Engineer: The site features a phenylalanine on a strand of our target, a glyoxalase-like domain-containing protein from Actinomycetota.

The target sequence is: MTNEWARPVVYFQIEALNIDVLEPFYRQMFNWDISEGFLRQIPTGIGGPENGIGGHMSQGTRGGVTLFIQVKNVEASRAMAVSLGGTLTSEPFQIPGRALIAGIEDPEGNPITLVQQ

The starting antibody Fv is: VH: EVQLLESGGGLVQPGGSLRLSCAASGFTISDYFMSWVRQAPGKGLEWVSSIDGGDDATYYADSVKGRFTISRDNSKNTLYLQMNSLRAEDTAVYYCARLPMNIPGIPWYEDVWGQGTTVTVSS VL: QAVLTQPASLSASPGASASLTCTLRSGYDVVLYTIYWYQQKPGSPPQYLLRYLNDRYKQQGSGVPSRFSGSKDASANAGILLISGLQSEDEADYYCMITEINLWVFGGGTKLTVL

Predicted complex (target, then binder):
């Protein structure tokens, strides 16, 4: 039998409505070493867990948390998301030297970013 | 407030070179993809080149690959386009632009365009 | 062969509607792309109008009147810019644009004449 392994969560993003309020909240609550800048990086392994994931915080207008889920093929997964009642939120974008990504929402509007390695 | 100002256009012979500059004010160019877009006389818009704010990754239209080089100087907040081996079909108004992108996890931002600088390639 | 195809010209009467199309080449599915629209008047740089991916993911440019709207015709593989209530100042060149994995592609543009 062909085994299709579960696609892992590999990253997260927190979209702040007011990043100057929200960034200190996470830093003070959880001792996250959040960087400065437009995309405020949250390094992998904050607090030292062997299997921790990293993320970033950015200023936006929607708010919320986005999971980044690894897939085999971003274009195929985008088409599948639509067929399953999801919604596309972006085109594919190649992060230089890293991964191809694309945005979707599940049928209830939860944001997900697809990641192809 | 937010402005892009191109310079360095002019008349040049085929096979020659020019370097265009684009000074940005009101925002930090290293936070964005910055682009050159050109428009030949009486013709449409053609994207030429972009540079990624974070990693200095560069992207080029097929029509200019190998001849043009995009770069920036973050200390001067200035974008450049080095144009070599110029051809008559490179004659255009060259716009410096911050083009909008729909990138996951990146907030939407407004485009910004300069007024353009004219390059004429003629013998 | 061009990735995006727009009619070269279109005419419409004041007060009427104009429907400007941006057709993607075979091998592209318009459902999967955000269509960006720009207006350009003579002697000026382009101005961003709006973008449309789907009814949940669309955005109007700052100061762009609501009579400008985006949509898609999936059966024609085309993005559509609808301009209703046409005014004389809407006479301009209109460009569509898509991004394809860190590349930007413009259509050839449509000259809209209002008469």
């Amino acid at each position: 039998m062909t085994n299709e392994w579960a696609r892992p969560v590999v990253y997260f993003q927190i979209e702040a409505l007011n990043i100057d309020v929200l960034e200190p909240f996470y830093r003070q609550m959880f001792n996250w070493d959040i960087s400065e800048g437009f995309l405020r990086q949250i390094p992998t392994g904050i607090g030292g867990p062997e299997n921790g994931i990293g993320g970033h915080m950015s200023q936006g207008t929607r708010g919320g948390v986005t999971l980044f889920i690894q897939v085999k093929n971003v274009e195929a997964s985008r088409a599948m998301a639509v067929s399953l009642g999801g919604t596309l939120t972006s085109e594919p974008f190649q992060i230089p030297g890293r991964a191809l990504i694309a945005g979707i929402e599940d049928p209830e509007g939860n944001p997900i970013t697809l990641v192809q390695q | 407030e937010v402005q892009l100002l191109e310079s360095g256009g002019g008349l040049v012979q085929p096979g020659g070179s020019l370097r265009l500059s684009c000074a940005a004010s009101g925002f930090t160019i290293s936070d964005y993809f910055m682009s050159w877009v050109r428009q030949a006389p009486g013709k449409g818009l053609e994207w030429v080149s972009s540079i990624d704010g974070g990693d200095d990754a560069t992207y080029y239209a097929d029509s200019v690959k190998g001849r043009f080089t995009i770069s920036r100087d973050n200390s001067k907040n200035t974008l450049y386009l080095q144009m070599n081996s110029l051809r008559a079909e490179d004659t255009a108004v060259y716009y410096c632009a911050r083009l909008p992108m729909n990138i996951p996890g990146i907030p939407w931002y407004e485009d910004v365009w300069g007024q353009g600088t004219t390059v004429t390639v003629s013998s | 062969q061009a990735v995006l195809t727009q009619p070269a010209s279109l005419s419409a009467s004041p007060g009427a509607s104009a429907s400007l199309t941006c057709t993607l080449r075979s091998g592209y599915d318009v459902v999967l792309y955000t269509i960006y629209w720009y207006q350009q008047k003579p002697g000026s740089p382009p101005q961003y109008l709006l973008r449309y991916l789907n009814d949940r993911y669309k955005q109007q440019g700052s100061g762009v009147p609501s009579r400008f709207s985006g949509s898609k015709d999936a059966s024609a593989n085309a993005g559509i810019l609808l301009i209703s209530g046409l005014q004389s100042e809407d006479e301009a060149d209109y460009y569509c644009m898509i991004t394809e994995i860190n590349l930007w592609v413009f259509g050839g543009g449509t000259k809209l004449t209002v008469l």

How does the Fv sit on it?

Analyst: That residue is target Phe93, and loops from both the heavy chain (HC) and light chain (LC) gather around it. The LC also reaches target Leu88, Glu91 and Glu105. Numbering runs sequentially along each chain, not by an antibody scheme. Every structure and outcome here is predicted, and none is measured.

Engineer: With the start as parent, what does LC p.Leu32Val do?

Analyst: It is predicted to be neutral. This CDR-L1 position still rests against target Leu88 but loses its backbone hydrogen bond to target Arg78. Packing is both gained and lost elsewhere, which may even things out. The parent stays.

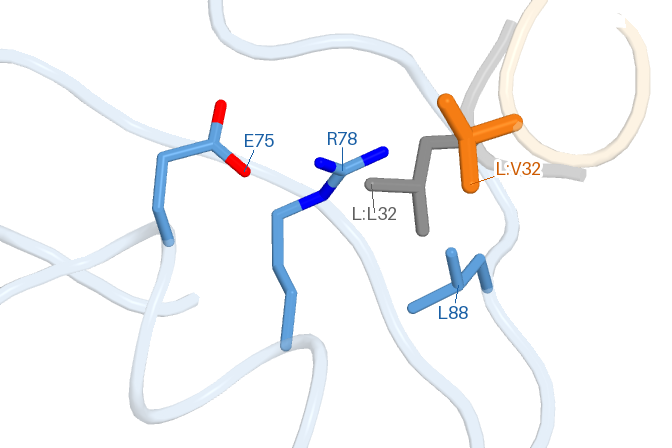
LC p.Leu32Val is shown near target Arg78 and Leu88, with the old side chain gray, the new one orange and target residues blue. These views use one predicted model apiece and draw its polar contacts as dashes; a bond that most other predictions lack is treated as absent in the text.

Engineer: And LC p.Asn102Asp, in CDR-L3?

Analyst: That is predicted to be strongly deleterious. The asparagine lies against target Phe93 and Gln94 and hydrogen-bonds to the Gln94 backbone, whereas the variant has no reliable placement. Aspartate is similar in shape, but its charged side chain cannot donate a hydrogen bond, which is a plausible cause.

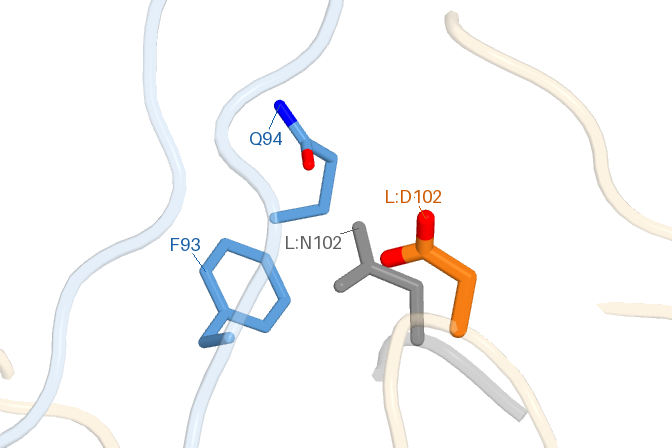
LC p.Asn102Asp appears beside target Phe93 and Gln94.

Engineer: What about LC p.Leu32Val/p.Tyr36Asn/p.Arg56Lys?

Analyst: Together they are predicted to be highly deleterious, leaving the binding mode uncertain. In the parent, LC Leu32 meets target Arg78 and Leu88, LC Tyr36 grazes target Glu91, and LC Arg56 pairs with target Glu105. The valine is tolerated alone, but this design cannot assign the blame.

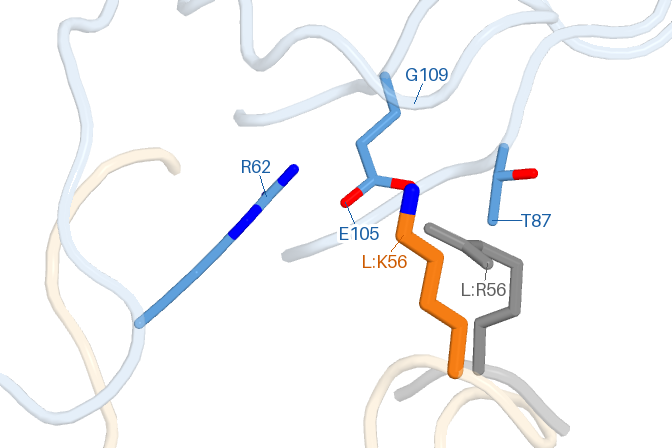
LC p.Arg56Lys is overlaid on the parent's pose near target Arg62, Thr87 and Glu105.

Engineer: How does LC p.Asn102Leu fare?

Analyst: The prediction is strongly deleterious, with no dependable complex. Leucine offers hydrophobic surface but cannot replace the side-chain bond to the backbone of target Gln94. Like the aspartate result, this suggests the position needs a donor.

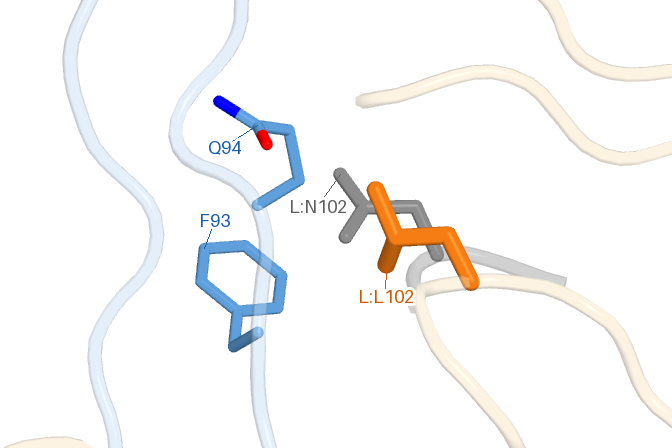
Target Phe93 and Gln94 are drawn with LC p.Asn102Leu.

Engineer: What comes of HC p.Pro104Thr with LC p.Leu53Gln/p.Tyr57Arg?

Analyst: This design is predicted to be severely deleterious. The CDR-H3 proline nestles against target Ser90, Ile101 and Ala102. In CDR-L2, the leucine covers target Leu88 to Ser90, and the tyrosine bonds to target Arg62 and Glu105. The variant cannot be placed with confidence. More polar side chains may spoil that packing, though no mutation is isolated.

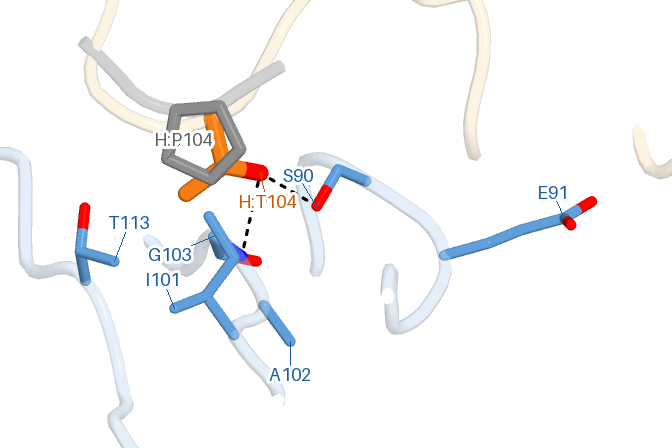
HC p.Pro104Thr is shown with target Ser90, Ile101, Ala102 and Thr113.

Engineer: And HC p.Asn102Ile, in CDR-H3?

Analyst: It comes out neutral in the prediction, so the parent is unchanged. Isoleucine keeps the contact with target Ser90 and gives up a hydrogen bond to the backbone of target Thr89, which therefore seems dispensable.

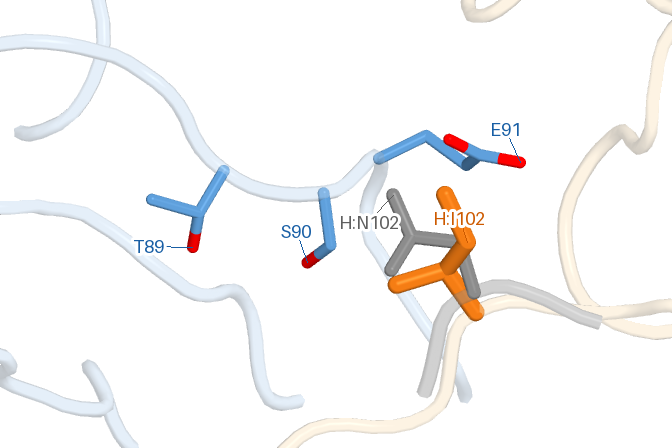
HC p.Asn102Ile appears alongside target Thr89, Ser90 and Glu91.

Engineer: What does LC p.Arg56Lys do alone?

Analyst: It is predicted to be beneficial, and this design becomes the parent. Lysine keeps the CDR-L2 salt bridge to target Glu105 without arginine's close approach to target Arg62, probably easing repulsion between positive charges. HC Asp55 also gains contact with target Pro96, and LC Tyr57 with target Thr87. For the earlier LC triple, suspicion now falls on p.Tyr36Asn or the combination.

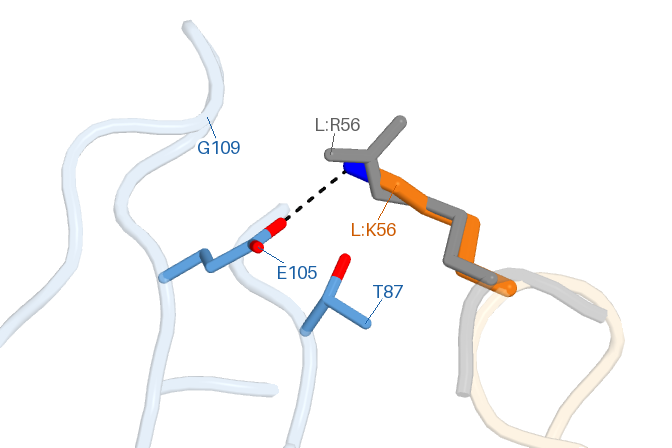
LC p.Arg56Lys is drawn near target Thr87, Glu105 and Gly109.

Engineer: How about HC p.Gly105Ser, in CDR-H3?

Analyst: The predicted effect is neutral, and it is not kept. Glycine only brushes target Gln13 and Ser58, while the serine hydrogen-bonds to Gln13. HC Pro104 and LC Leu53 each lose some packing, perhaps offsetting that gain.

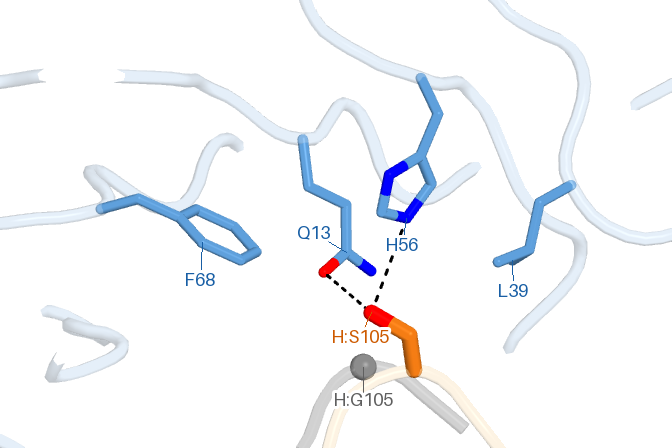
HC p.Gly105Ser is shown with target Gln13, Leu39, His56 and Phe68.

Engineer: And LC p.Thr34Lys, in CDR-L1?

Analyst: That is predicted to be strongly deleterious. Threonine holds target Glu91 through both backbone and side-chain hydrogen bonds. Lysine might seem a natural partner for glutamate, yet no trustworthy arrangement emerges. It is probably too long for such a close fit.

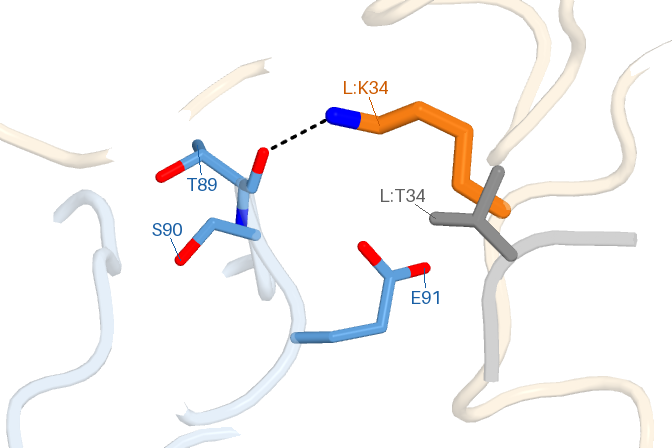
LC p.Thr34Lys appears beside target Thr89, Ser90 and Glu91.

Engineer: What happens with LC p.Tyr57Glu?

Analyst: It is predicted to be neutral, so tyrosine stays. Glutamate still touches target Thr89 but drops the hydrogen bonds to target Arg62 and Glu105 and the packing against Thr87 and Glu105. A new bond from LC Tyr36 to target Glu91 may help compensate.

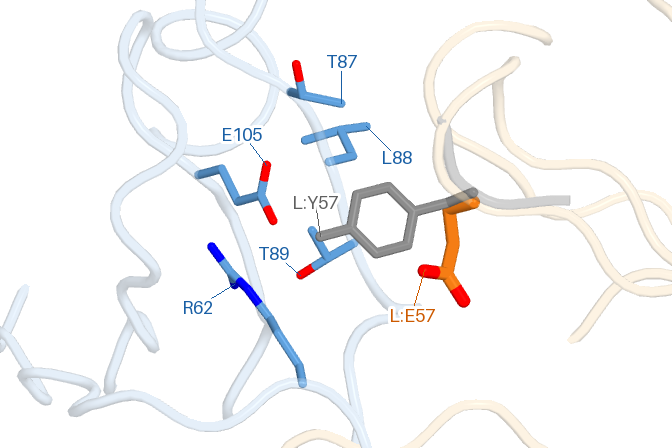
Target Arg62, Thr87, Thr89 and Glu105 are drawn around LC p.Tyr57Glu.

Engineer: And HC p.Asp52Phe, in CDR-H2?

Analyst: This mutation is predicted to be beneficial and joins the parent. Aspartate scarcely reaches target Pro96, whereas phenylalanine packs against both Pro96 and target Phe93. An aromatic ring likely suits that nonpolar patch better than a carboxylate, even though HC Asp55 loses its Pro96 contact.

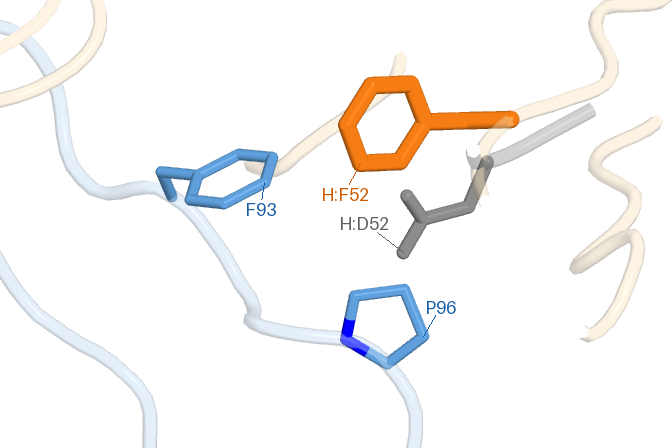
HC p.Asp52Phe is shown with target Phe93 and Pro96.

Engineer: What about HC p.Phe33Tyr, in CDR-H1?

Analyst: It is predicted to be deleterious. Either ring rests on target Phe93, so the contacts do not explain the difference. The added hydroxyl may be awkward in nonpolar surroundings.

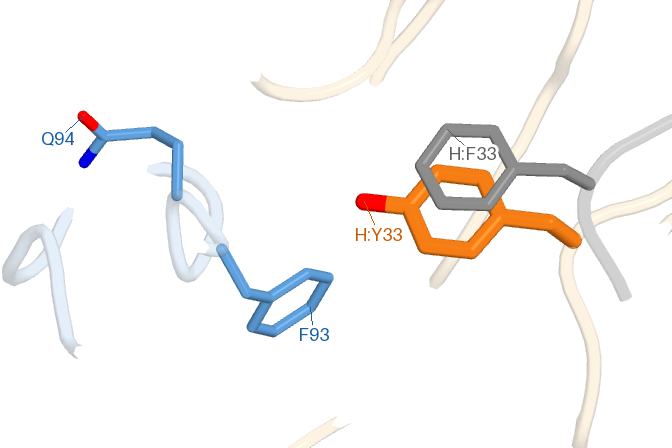
HC p.Phe33Tyr appears near target Phe93 and Gln94.

Engineer: How does LC p.Thr99His compare?

Analyst: The prediction is neutral, and the parent stands. This CDR-L3 threonine skims target Glu91, and histidine adds only a light touch on target Pro92. Some contacts disappear elsewhere, including the LC Thr34 backbone bond to Glu91, without apparent cost.

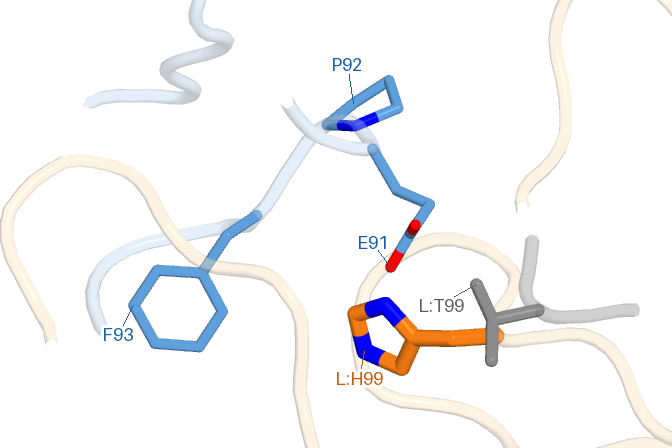
LC p.Thr99His is drawn with target Glu91, Pro92 and Phe93.

Engineer: And HC p.Ile103Ala/p.Trp108Tyr with LC p.Trp104Phe?

Analyst: The set is predicted to be beneficial, and all three carry forward. In CDR-H3, alanine retains isoleucine's contact with target Phe93, and HC Ile106 now reaches that ring too, while HC Pro104 loses target Gly103. Neither aromatic position contacts the target consistently, before or after. Smaller side chains may let the loops settle differently, but no single mutation can take the credit.

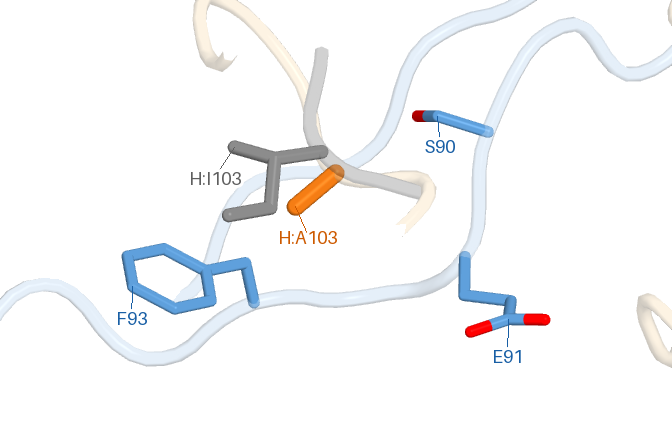
HC p.Ile103Ala is shown beside target Ser90, Glu91 and Phe93.

Engineer: What does HC p.Asp55Ile do?

Analyst: It is predicted to be neutral and is left out. The CDR-H2 aspartate has no stable target contact in this parent. Isoleucine reaches target Pro96, but that extra packing seems to add little.

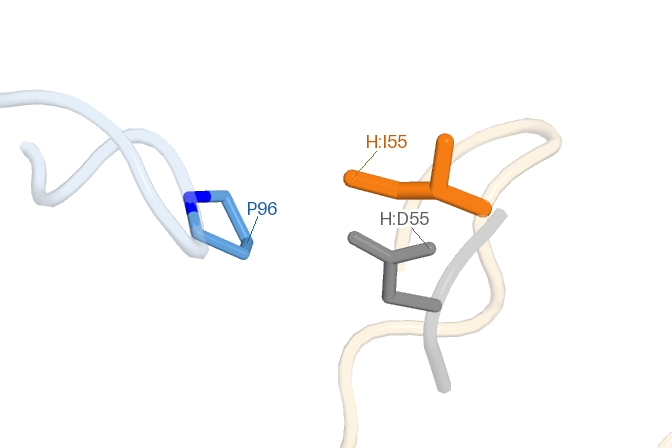
HC p.Asp55Ile appears next to target Pro96.

Engineer: How about LC p.Leu32Phe?

Analyst: Neutral is the prediction, so leucine remains. Phenylalanine preserves the backbone bond to target Arg78 and the contacts with target Ala79 and Leu88, and also leans on Arg78. Taken with valine, this suggests room for hydrophobic side chains of different sizes.

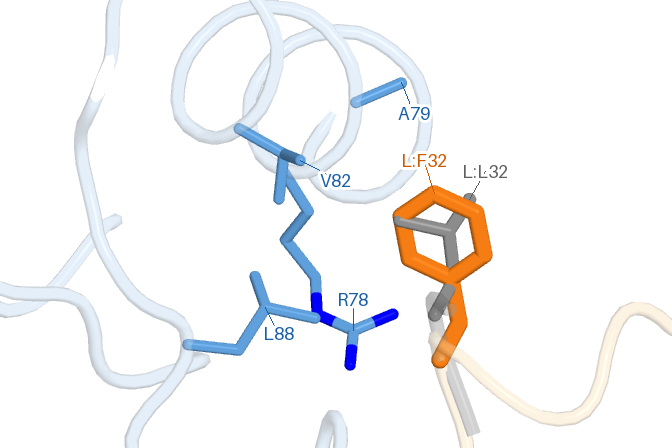
LC p.Leu32Phe is drawn with target Arg78, Ala79, Val82 and Leu88.

Engineer: And LC p.Asn102Ser?

Analyst: That is predicted to be neutral, leaving the parent as it is. Serine loses packing against target Gln94 but keeps the bond to its backbone and the contact with target Phe93. HC Tyr59 also gains a bond to that backbone. Unlike aspartate or leucine, serine has a side-chain donor, which fits the earlier inference, although the parent now differs.

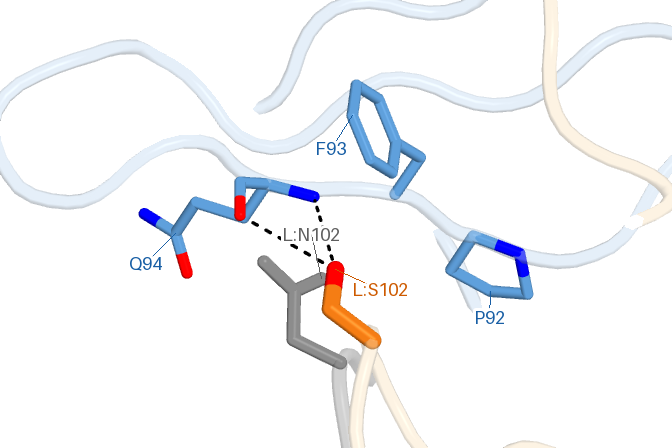
LC p.Asn102Ser is shown near target Pro92, Phe93 and Gln94.

Engineer: Which design is best overall?

Analyst: The one carrying HC p.Asp52Phe/p.Ile103Ala/p.Trp108Tyr and LC p.Arg56Lys/p.Trp104Phe. It is predicted to be far better than the start, with moderate confidence in its interface.

Its sequence is: VH: EVQLLESGGGLVQPGGSLRLSCAASGFTISDYFMSWVRQAPGKGLEWVSSIFGGDDATYYADSVKGRFTISRDNSKNTLYLQMNSLRAEDTAVYYCARLPMNAPGIPYYEDVWGQGTTVTVSS VL: QAVLTQPASLSASPGASASLTCTLRSGYDVVLYTIYWYQQKPGSPPQYLLRYLNDKYKQQGSGVPSRFSGSKDASANAGILLISGLQSEDEADYYCMITEINLFVFGGGTKLTVL

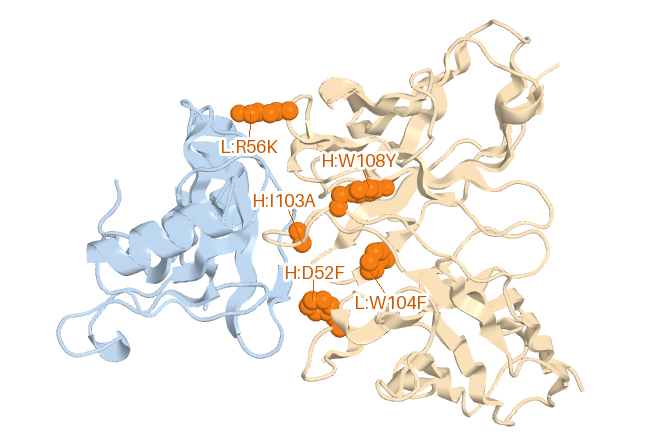
The whole final complex shows the target in pale blue and the binder in pale orange, with side chains that differ from the start as orange spheres.

Engineer: What does this target want from a binder?

Analyst: The predictions favor a nonpolar enclosure for target Phe93, built from HC Phe33, Phe52, Met101, Ala103, Pro104 and Ile106. Beside it, they favor a small, uncharged donor at LC 102, asparagine or serine, for the backbone of target Gln94. Target Glu91 takes hydrogen bonds from LC Thr34, Tyr36 and Thr99, and target Glu105 pairs with LC 56, where lysine is preferred to arginine. LC Leu32 and Leu53 cover target Leu88, with some freedom of size at LC 32.

They disfavor aspartate or leucine at LC 102, lysine at LC 34 and tyrosine at HC 33, as well as the combined replacements tried at HC Pro104, LC Leu53 and LC Tyr57, and the set containing LC p.Tyr36Asn. An extra contact alone, as at HC 55 or HC 105, need not improve predicted binding.